The target is a GIY-YIG nuclease family protein from Paenibacillus vulneris, possibly a single domain of it. The site lies where several strands, the neighbouring loops and a stretch of helix come together.

Target sequence: MSIDEKNYIYLFLDKNEEIIYVGKTKNLTTRLEKQHFTRSGHLPFDCYYRTETILYAQIESEVSMSIYEIYYINKYQPEYNDTHKYKESDIQIDLPELNWVEYKDTGKLKHRTKTKKCSAHMIQARLRDNRDDDLIKAMNELPEYVDKSDIIREALRAYFFDKNLTP

The binder is a nanobody (VHH) of 114 residues, starting from this sequence: DVQLQESGGGLVQAGGSLRLSCAASGSLYSFKYTGWWRQAPGKEREFVARISHLGIQVLADSVKGRFTISIDSAENTLALQMNRLKPEDTAVYYCFAKGDDEYWGQGTQVTVSS

In silico complex, binder last:
């Protein structure tokens, strides 16, 4: 293959074999190892953390690849797909079954842990474009006198110690 | 406790066909997936095929195009249709189910003569 890309549809499956994300690519290894399962993957962290199994299927044409992606997104309504996902999906056609193959993780996929131990009592998280736009906007609209670290500490206290969340 | 019982193994000539079945004591759709593994003498057990509760089928490259996996919901049996069999398909075939735990059948011998 080398420089000739092949058309792939891929699925992220959780521990219960539920499809949580459907994607397409012409460069499967690059997409998974260099773009998705990295420190800066564009999906929410929990999508990558929850992914237990990755399946892929080769599609002969680019047009068919796009049709299959939309088909699988609407058939299974994956939690982490937003684009091409219609509410009340009523698919009136059945596409031929694909020959799925499990993507073997040779240790190159980076799965982030949900939390790391705070050795210097510091915790940080990157706000992501297209995922956290509401938070980015809210943080940018804060008055200049507001200490953003205090907001983070307050949010953590609410999560762990809010009386309304525990009896 | 889940019980899996294979049937349909036997001796067949190269190029022939066999159909393996696996009966389960509970609904096959209650598992995350069910499938088939095989083990030839002196080799490690290897994946053959599986089907998820969503109907997503995965086949090993070595059997793709020759084997078909399915669930018969009326009989609650997992089936493996094996066509164009080769001597290298000779092995003990195990039914497998993955739920919270893993469950294995006892295995059925498939022998493909040249």
């Amino acid at each position: 293959m080398s420089i000739d890309e092949k058309n792939y549809i891929y699925l992220f499956l959780d521990k219960n074999e539920e499809i949580i994300y459907v994607g397409k690519t012409k460069n499967l290894t690059t997409r998974l190892e260099k773009q998705h399962f990295t420190r800066s993957g564009h999906l929410p962290f929990d999508c990558y953390y929850r992914t237990e199994t990755i399946l892929y299927a080769q599609i002969e044409s680019e047009v068919s690849m796009s049709i299959y992606e939309i088909y699988y997104i609407n058939k299974y309504q994956p939690e982490y797909n937003d684009t091409h996902k219609y509410k009340e999906s009523d698919i009136q056609i059945d596409l031929p079954e694909l020959n799925w193959v499990e993507y073997k993780d040779t240790g190159k996929l980076k799965h982030r842990t949900k939390t790391k131990k705070c050795s210097a009592h510091m915790i940080q998280a990157r706000l992501r474009d297209n995922r956290d736009d509401d938070l980015i906007k809210a943080m940018n609209e804060l008055p200049e006198y507001v200490d953003k670290s205090d907001i983070i500490r307050e949010a953590l206290r609410a999560y762990f110690f809010d009386k309304n969340l525990t009896p | 406790d889940v019980q899996l019982q294979e049937s349909g193994g036997g001796l067949v000539q190269a190029g022939g066909s066999l159909r393996l079945s696996c009966a389960a004591s509970g609904s096959l759709y209650s598992f995350k997936y069910t499938g088939w593994w095989r083990q030839a003498p002196g080799k490690e057990r290897e994946f053959v095929a599986r089907i998820s509760h969503l109907g997503i089928q995965v086949l090993a490259d070595s059997v793709k195009g020759r084997f078909t996996i399915s669930i018969d919901s009326a009989e609650n049996t997992l089936a493996l249709q094996m066509n164009r069999l080769k001597p290298e398909d000779t092995a003990v075939y195990y039914c497998f189910a993955k739920g919270d735990d893993e469950y294995w059948g006892q295995g059925t011998q498939v022998t493909v003569s040249s």

Residues are numbered sequentially along each chain, not by an antibody scheme. All structures and outcomes here are computed predictions, and real binding may differ. Each variant is made from, and compared with, the best design so far, called the current lead.

## Variant 1

What does Y33N, in the binder's CDR1, do to binding?

Result: Predicted affinity is about the same, and the starting design remains the current lead. Binder Tyr33 rests against target Glu17, while the smaller asparagine hydrogen-bonds to it. One kind of contact seems to compensate for the other.

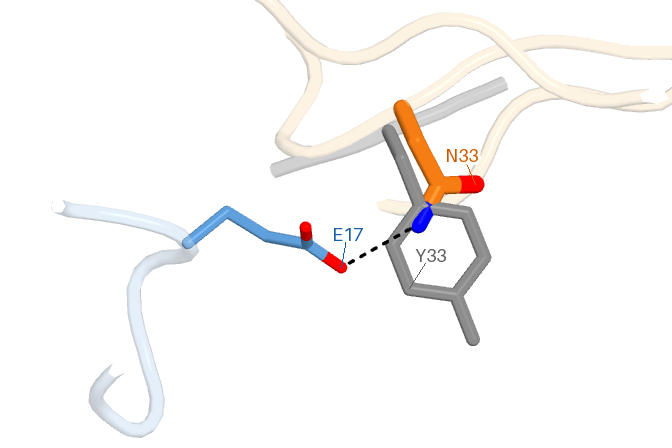
Y33N beside target Glu17, with the old side chain in gray, the new one in orange and target residues in blue. Only one of the repeated predictions is pictured each time, with dashes for its possible hydrogen bonds; the text goes by what most predictions agree on, which may be fewer bonds.

## Variant 2

How does the CDR2 pair G55D/L59F compare with the current lead?

Result: It is predicted to bind more tightly and becomes the current lead. Binder position 55 only grazes target Glu97, as glycine or as aspartate. Binder Leu59 hardly reaches target Trp100, whereas Phe59 lies against target Asn99 and forms a backbone-to-backbone hydrogen bond with Trp100. Binder Gln57 gains a similar bond to Trp100, and binder Val58 now meets target Val101. CDR2 appears to pair with the target's strand, but this variant alone cannot apportion the credit.

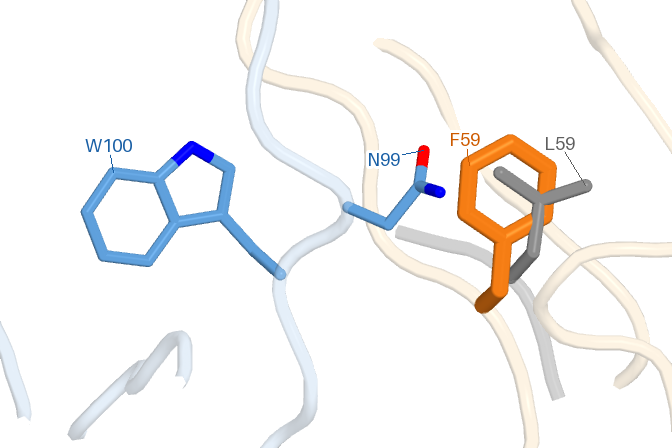
L59F with target Asn99 and Trp100.

## Variant 3

What follows from K32L/S52V, in CDR1 and CDR2 respectively?

Result: The pair is predicted to weaken binding greatly and is dropped. In the current lead, binder Lys32 hydrogen-bonds to the backbone of target Lys15 and leans on Asn16, while binder Ser52 brushes target Glu17. The variant has no reliable placement on the target. Two hydrophobic side chains may suit this polar loop poorly, though either could be responsible.

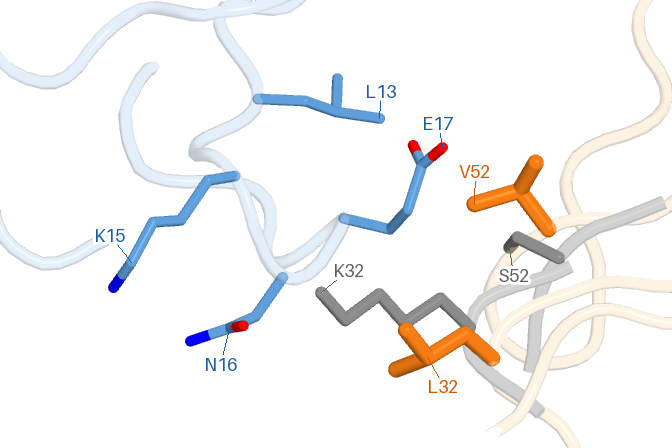
K32L and S52V near target Leu13, Lys15, Asn16 and Glu17.

## Variant 4

How does the binder fare with Y33N/R50K, spanning CDR1 and CDR2?

Result: Predicted affinity decreases, so the current lead stays. Binder Asn33 touches and hydrogen-bonds to target Glu17. Binder Arg50 forms a salt bridge with target Glu102, but lysine pairs with Glu17 instead, and binder Phe59 loses contact with target Asn99. Since Y33N alone is neutral in the starting design, R50K is the likelier cause. Arginine's longer reach may matter as well as its charge.

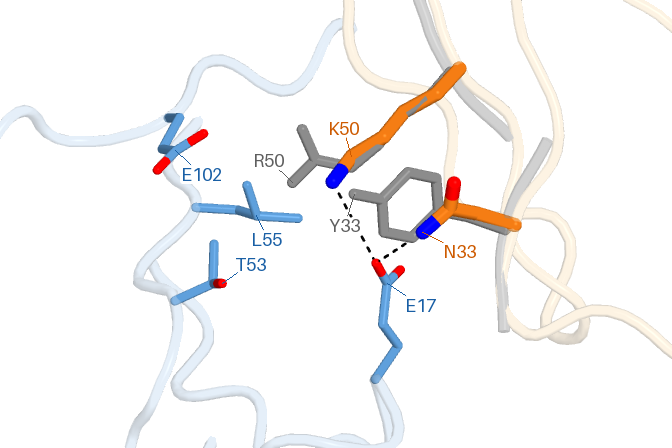
R50K and Y33N with target Glu17, Thr53, Leu55 and Glu102.

## Variant 5

What is the effect of K32Y in CDR1?

Result: This variant is predicted to bind worse and is set aside. Binder Tyr32 gives up lysine's hydrogen bond to the target Lys15 backbone, bonding to Asn16 and lying against Asn16 and Glu17. Further away, binder Ile56 loses target Tyr76, and binder Gln57 and Val58 lose their contacts with target Trp100. The ring may gain its local fit at the expense of CDR2's.

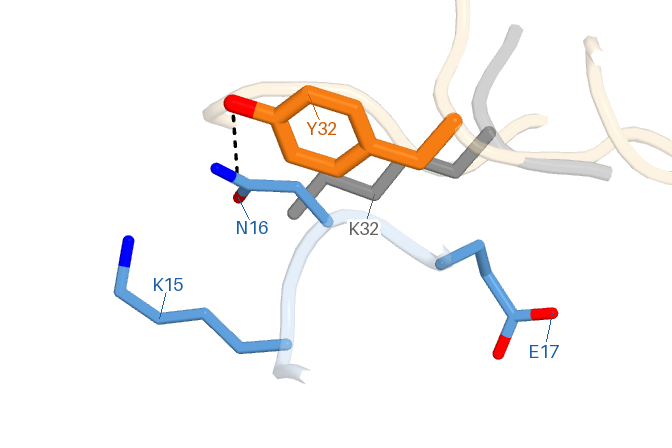
K32Y with target Lys15, Asn16 and Glu17.

## Variant 6

What happens with L54Y in CDR2?

Result: Predicted affinity is far lower, and the mutation is not kept. Binder Leu54 nestles against target Ile19 and Tyr76, and its backbone hydrogen-bonds to Tyr76. With tyrosine, no dependable binding arrangement emerges. A long ring with a polar tip probably fits this hydrophobic spot less well than leucine.

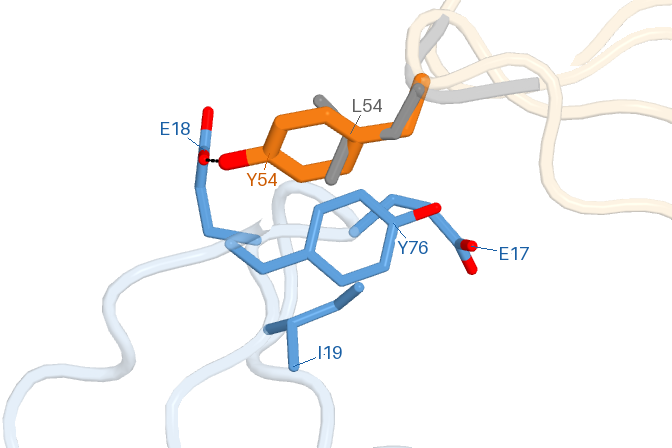
L54Y among target Glu17, Glu18, Ile19 and Tyr76.

## Variant 7

What does F59L, which restores the original CDR2 residue at that position, do?

Result: Predicted affinity is essentially unchanged, and the current lead keeps Phe59. Binder Leu59 loses the contact with target Asn99 and the backbone bond to Trp100. Binder Gln57 also loses its bond to Trp100, and binder Val58 and Lys64 no longer meet target Val101. These losses cost surprisingly little. The variant differs from the start only by G55D, which suggests that this mutation contributes to the earlier gain, although its contacts do not show how.

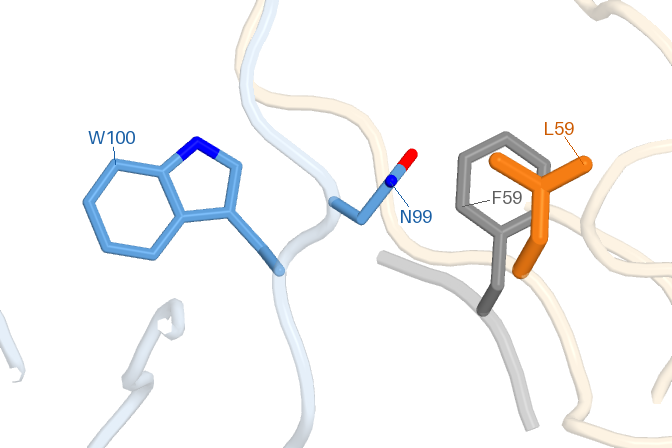
F59L with target Asn99 and Trp100.

## Variant 8

How does L54D/F59Q, both in CDR2, affect binding?

Result: The variant is predicted to bind much more weakly and is discarded. Its position on the target is uncertain, so no new contacts can be described. Binder Asp54 replaces the leucine that covers target Ile19 and Tyr76 with a negative charge near Glu17 and Glu18, a plausible mismatch. However, binder Gln59 also replaces the ring beside target Asn99, and the effects cannot be separated.

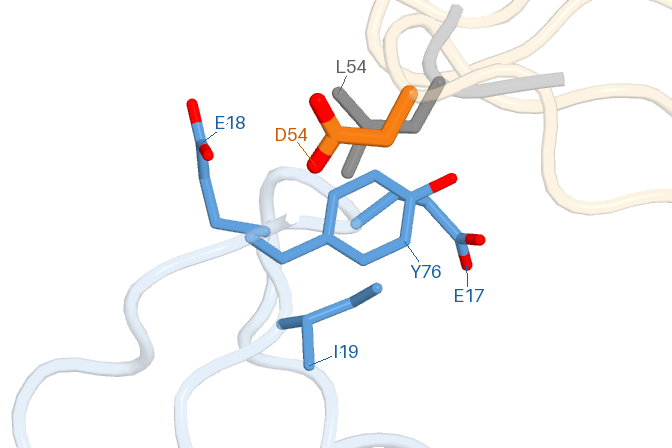
L54D among target Glu17, Glu18, Ile19 and Tyr76.

## Variant 9

What comes of V58E in CDR2?

Result: Predicted affinity decreases sharply, leaving the current lead in place. Binder Val58 sits against target Leu55, Trp100 and Val101, and the glutamate variant finds no convincing fit. Burying a carboxylate on this nonpolar surface is probably costly, and nearby target Glu102 may repel it.

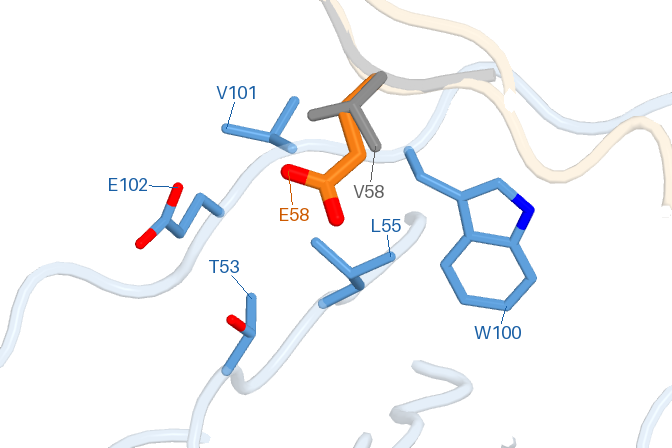
V58E laid onto the earlier design's pose, with target Thr53, Leu55, Trp100, Val101 and Glu102.

## Variant 10

What does adding a hydroxyl through F59Y, in CDR2, do?

Result: It is predicted to weaken binding and is not retained. Binder Tyr59 keeps the backbone bond with target Trp100 but loses the contact with Asn99. Leucine loses that contact too without penalty, so the contacts do not explain the decline. The hydroxyl itself may be poorly accommodated.

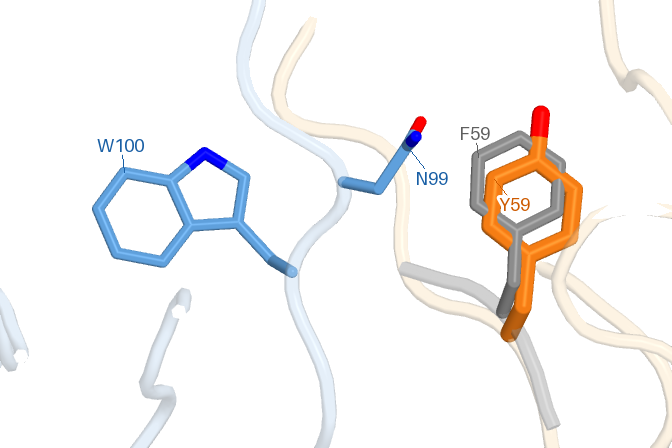
F59Y with target Asn99 and Trp100.

## Variant 11

How does I56Y, in CDR2, compare with the current lead?

Result: It is predicted to bind far worse and is dropped. Binder Ile56 fits among target Ile19, Tyr76 and Trp100, whereas the tyrosine variant cannot be placed with any certainty. This hydrophobic pocket probably lacks room for a rigid ring and its hydroxyl.

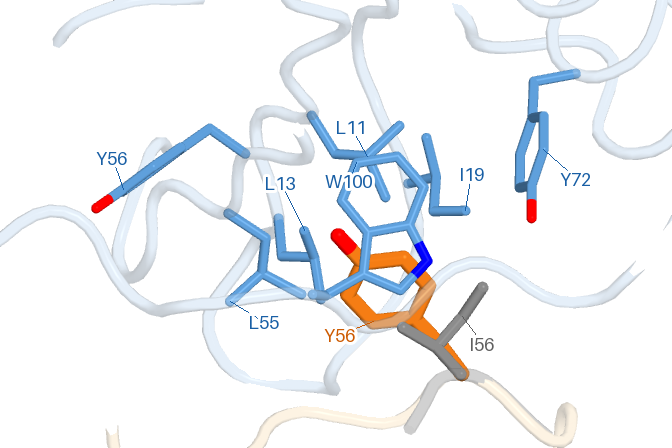
I56Y laid onto the earlier design's pose, with target Leu11, Leu13, Ile19, Leu55, Tyr72 and Trp100 among the residues drawn.

## Variant 12

What does I56L do at the same CDR2 position?

Result: Predicted affinity increases, and this variant becomes the current lead. Binder Leu56 keeps target Ile19 and Trp100, gives up Tyr76, and reaches Leu11, Leu13 and Leu55. Binder Lys32 also gains contact with target Glu17. Leucine is the same size as isoleucine but branches farther from the backbone, which seems to let it fill the pocket more fully.

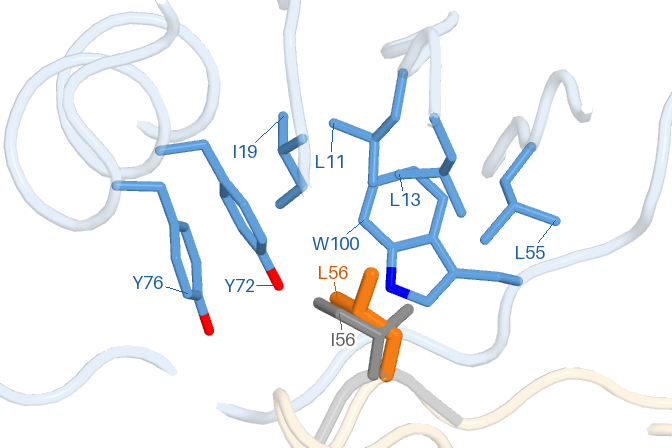
I56L with target Leu11, Leu13, Ile19, Leu55, Tyr72, Tyr76 and Trp100.

## Variant 13

How does L54Y fare now that the binder's CDR2 carries Leu56?

Result: It is again predicted to weaken binding severely and is not kept. Binder Leu54 still holds target Ile19 and Tyr76 in the current lead, and tyrosine again leaves the complex poorly defined. The repeat suggests that the mismatch belongs to position 54 itself.

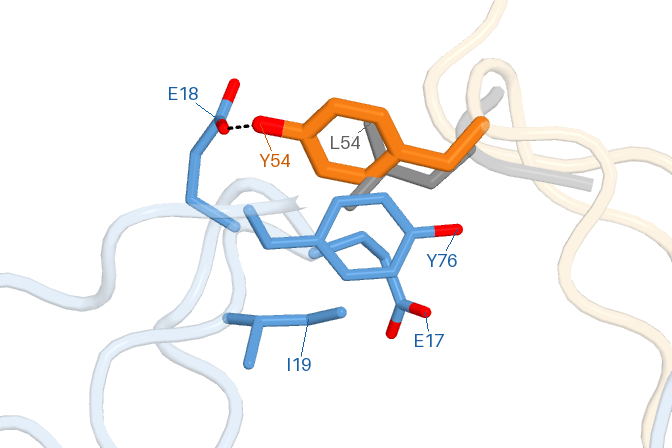
L54Y with target Glu17, Glu18, Ile19 and Tyr76.

## Variant 14

What is the outcome of H53Y/F59L in CDR2?

Result: Predicted affinity is much lower, so the current lead stands. Binder His53 hydrogen-bonds to target Glu18 and to the backbone of Asn16 and Glu17. Tyrosine keeps the Glu18 bond and rests on Glu17, but loses both backbone bonds. Binder Lys32 also loses target Glu17, and binder Leu54 its bond to target Tyr76. Binder Leu59 here preserves phenylalanine's contacts, and F59L alone is neutral in an earlier lead, so H53Y is the likelier cause.

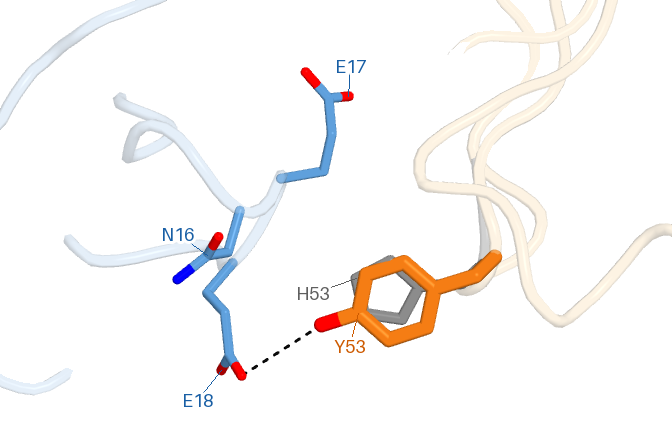
H53Y with target Asn16, Glu17 and Glu18.

## Variant 15

What does R50W, in CDR2, do to binding?

Result: The variant is predicted to bind far more weakly and is set aside. Tryptophan cannot replace the salt bridge from binder Arg50 to target Glu102, and no trustworthy model of the complex results. Lost charge and added bulk may both contribute, in keeping with the milder decline of the variant carrying lysine.

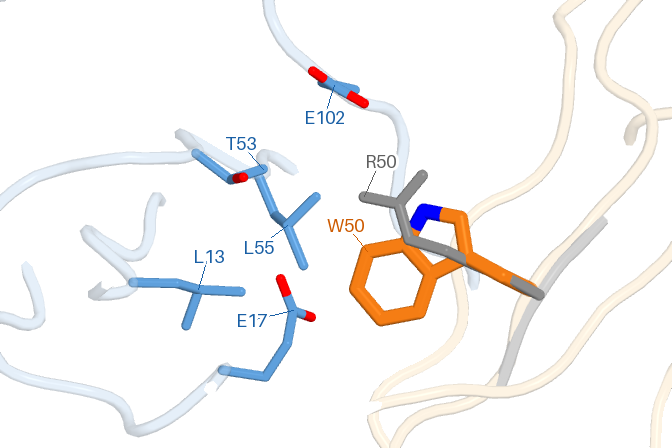
R50W laid onto the earlier design's pose, with target Leu13, Glu17, Thr53, Leu55 and Glu102.

## Variant 16

How does the binder respond to Q57R in CDR2?

Result: The mutation is predicted to strengthen binding and joins the current lead. Binder Arg57 keeps glutamine's backbone bond with target Trp100, and additionally lies along target Glu97 and hydrogen-bonds to its backbone. A long, positive side chain plausibly suits this acidic loop, although no salt bridge appears.

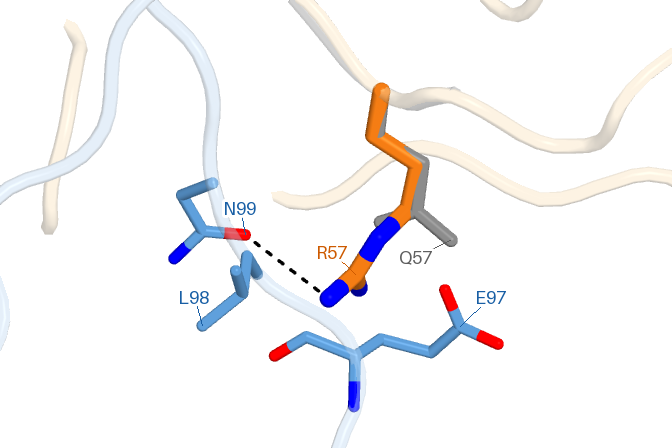
Q57R with target Glu97, Leu98 and Asn99.

## Variant 17

What is the effect of E102D in the binder's CDR3?

Result: Predicted affinity holds about level, and the mutation is not carried forward. Binder Glu102, distinct from the target residue of the same name, makes no lasting contact with the target, and neither does aspartate. Shortening a side chain away from the interface would be expected to matter little.

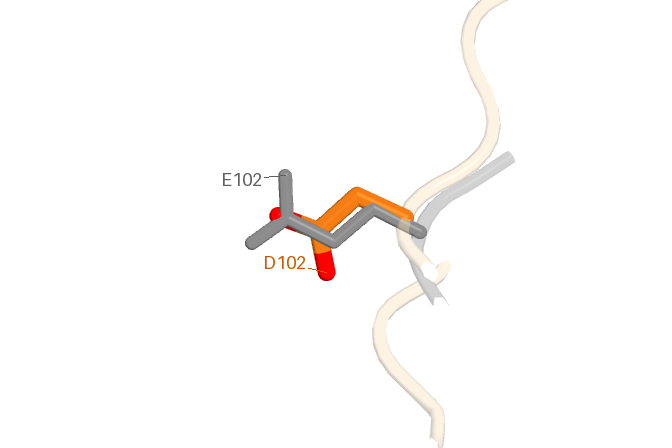
E102D, with no target residue close enough to be drawn.

## Variant 18

What follows from S52Y/L54V in CDR2?

Result: The pair is predicted to bind much worse and is dropped, with no well-defined arrangement on the target. Binder Ser52 only skims target Glu17, and tyrosine may crowd that space. Valine may be too short to reproduce binder Leu54's hold on target Ile19 and Tyr76. Either or both could account for the loss.

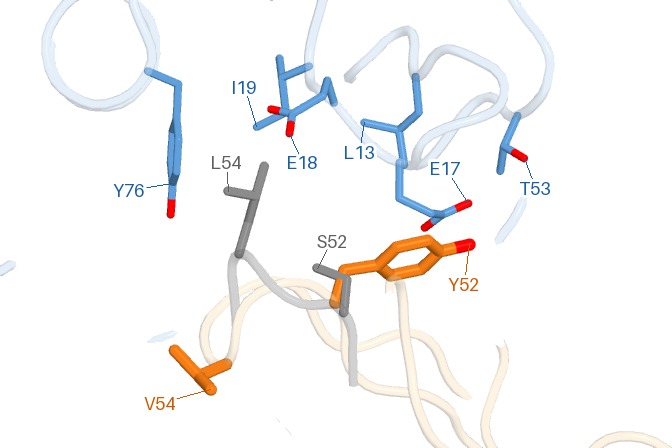
L54V and S52Y laid onto the earlier design's pose, with target Leu13, Glu17, Glu18, Ile19, Thr53 and Tyr76.

## What this target wants from a binder

The best design overall is variant 16, carrying G55D/I56L/Q57R/L59F. It is predicted to bind far more tightly than the start, and its interface is modelled with confidence.

Final sequence: DVQLQESGGGLVQAGGSLRLSCAASGSLYSFKYTGWWRQAPGKEREFVARISHLDLRVFADSVKGRFTISIDSAENTLALQMNRLKPEDTAVYYCFAKGDDEYWGQGTQVTVSS

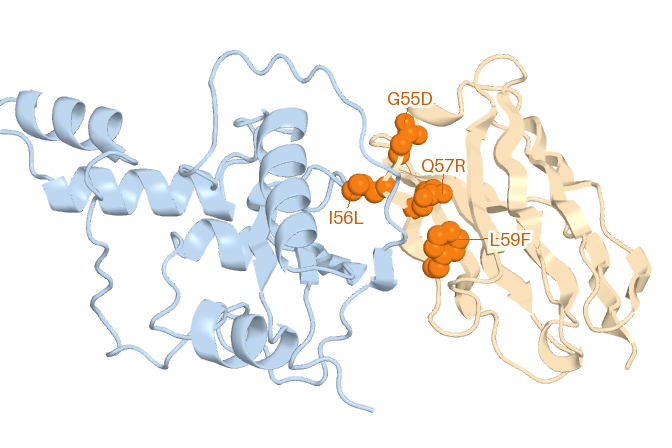
The whole final complex, with the target in pale blue, the binder in pale orange and the side chains that differ from the start as orange spheres.

The predictions favor an interface carried by CDR2, with an aliphatic centre. Binder Leu54 covers target Ile19 and Tyr76, binder Leu56 fills the pocket of target Leu11, Leu13, Ile19 and Trp100, and binder Val58 meets target Leu55, Trp100 and Val101.

Around this centre, they favor positive or hydrogen-bonding side chains: binder Arg50 for target Glu102, binder His53 and Lys32 for the target loop from Asn16 to Glu18, and binder Arg57 for target Glu97. The backbones of binder residues 57 and 59 pair with target Trp100. Binder position 59 accepts phenylalanine or leucine, position 33 tolerates tyrosine or asparagine, and Asp55 seems worth keeping despite its minimal contact.

The predictions disfavor tyrosine at binder positions 32, 54, 56 and 59, glutamate at 58 and tryptophan at 50. Paired mutations suggest, less firmly, avoiding lysine at 50, tyrosine at 53, aspartate or valine at 54 and larger residues at 52.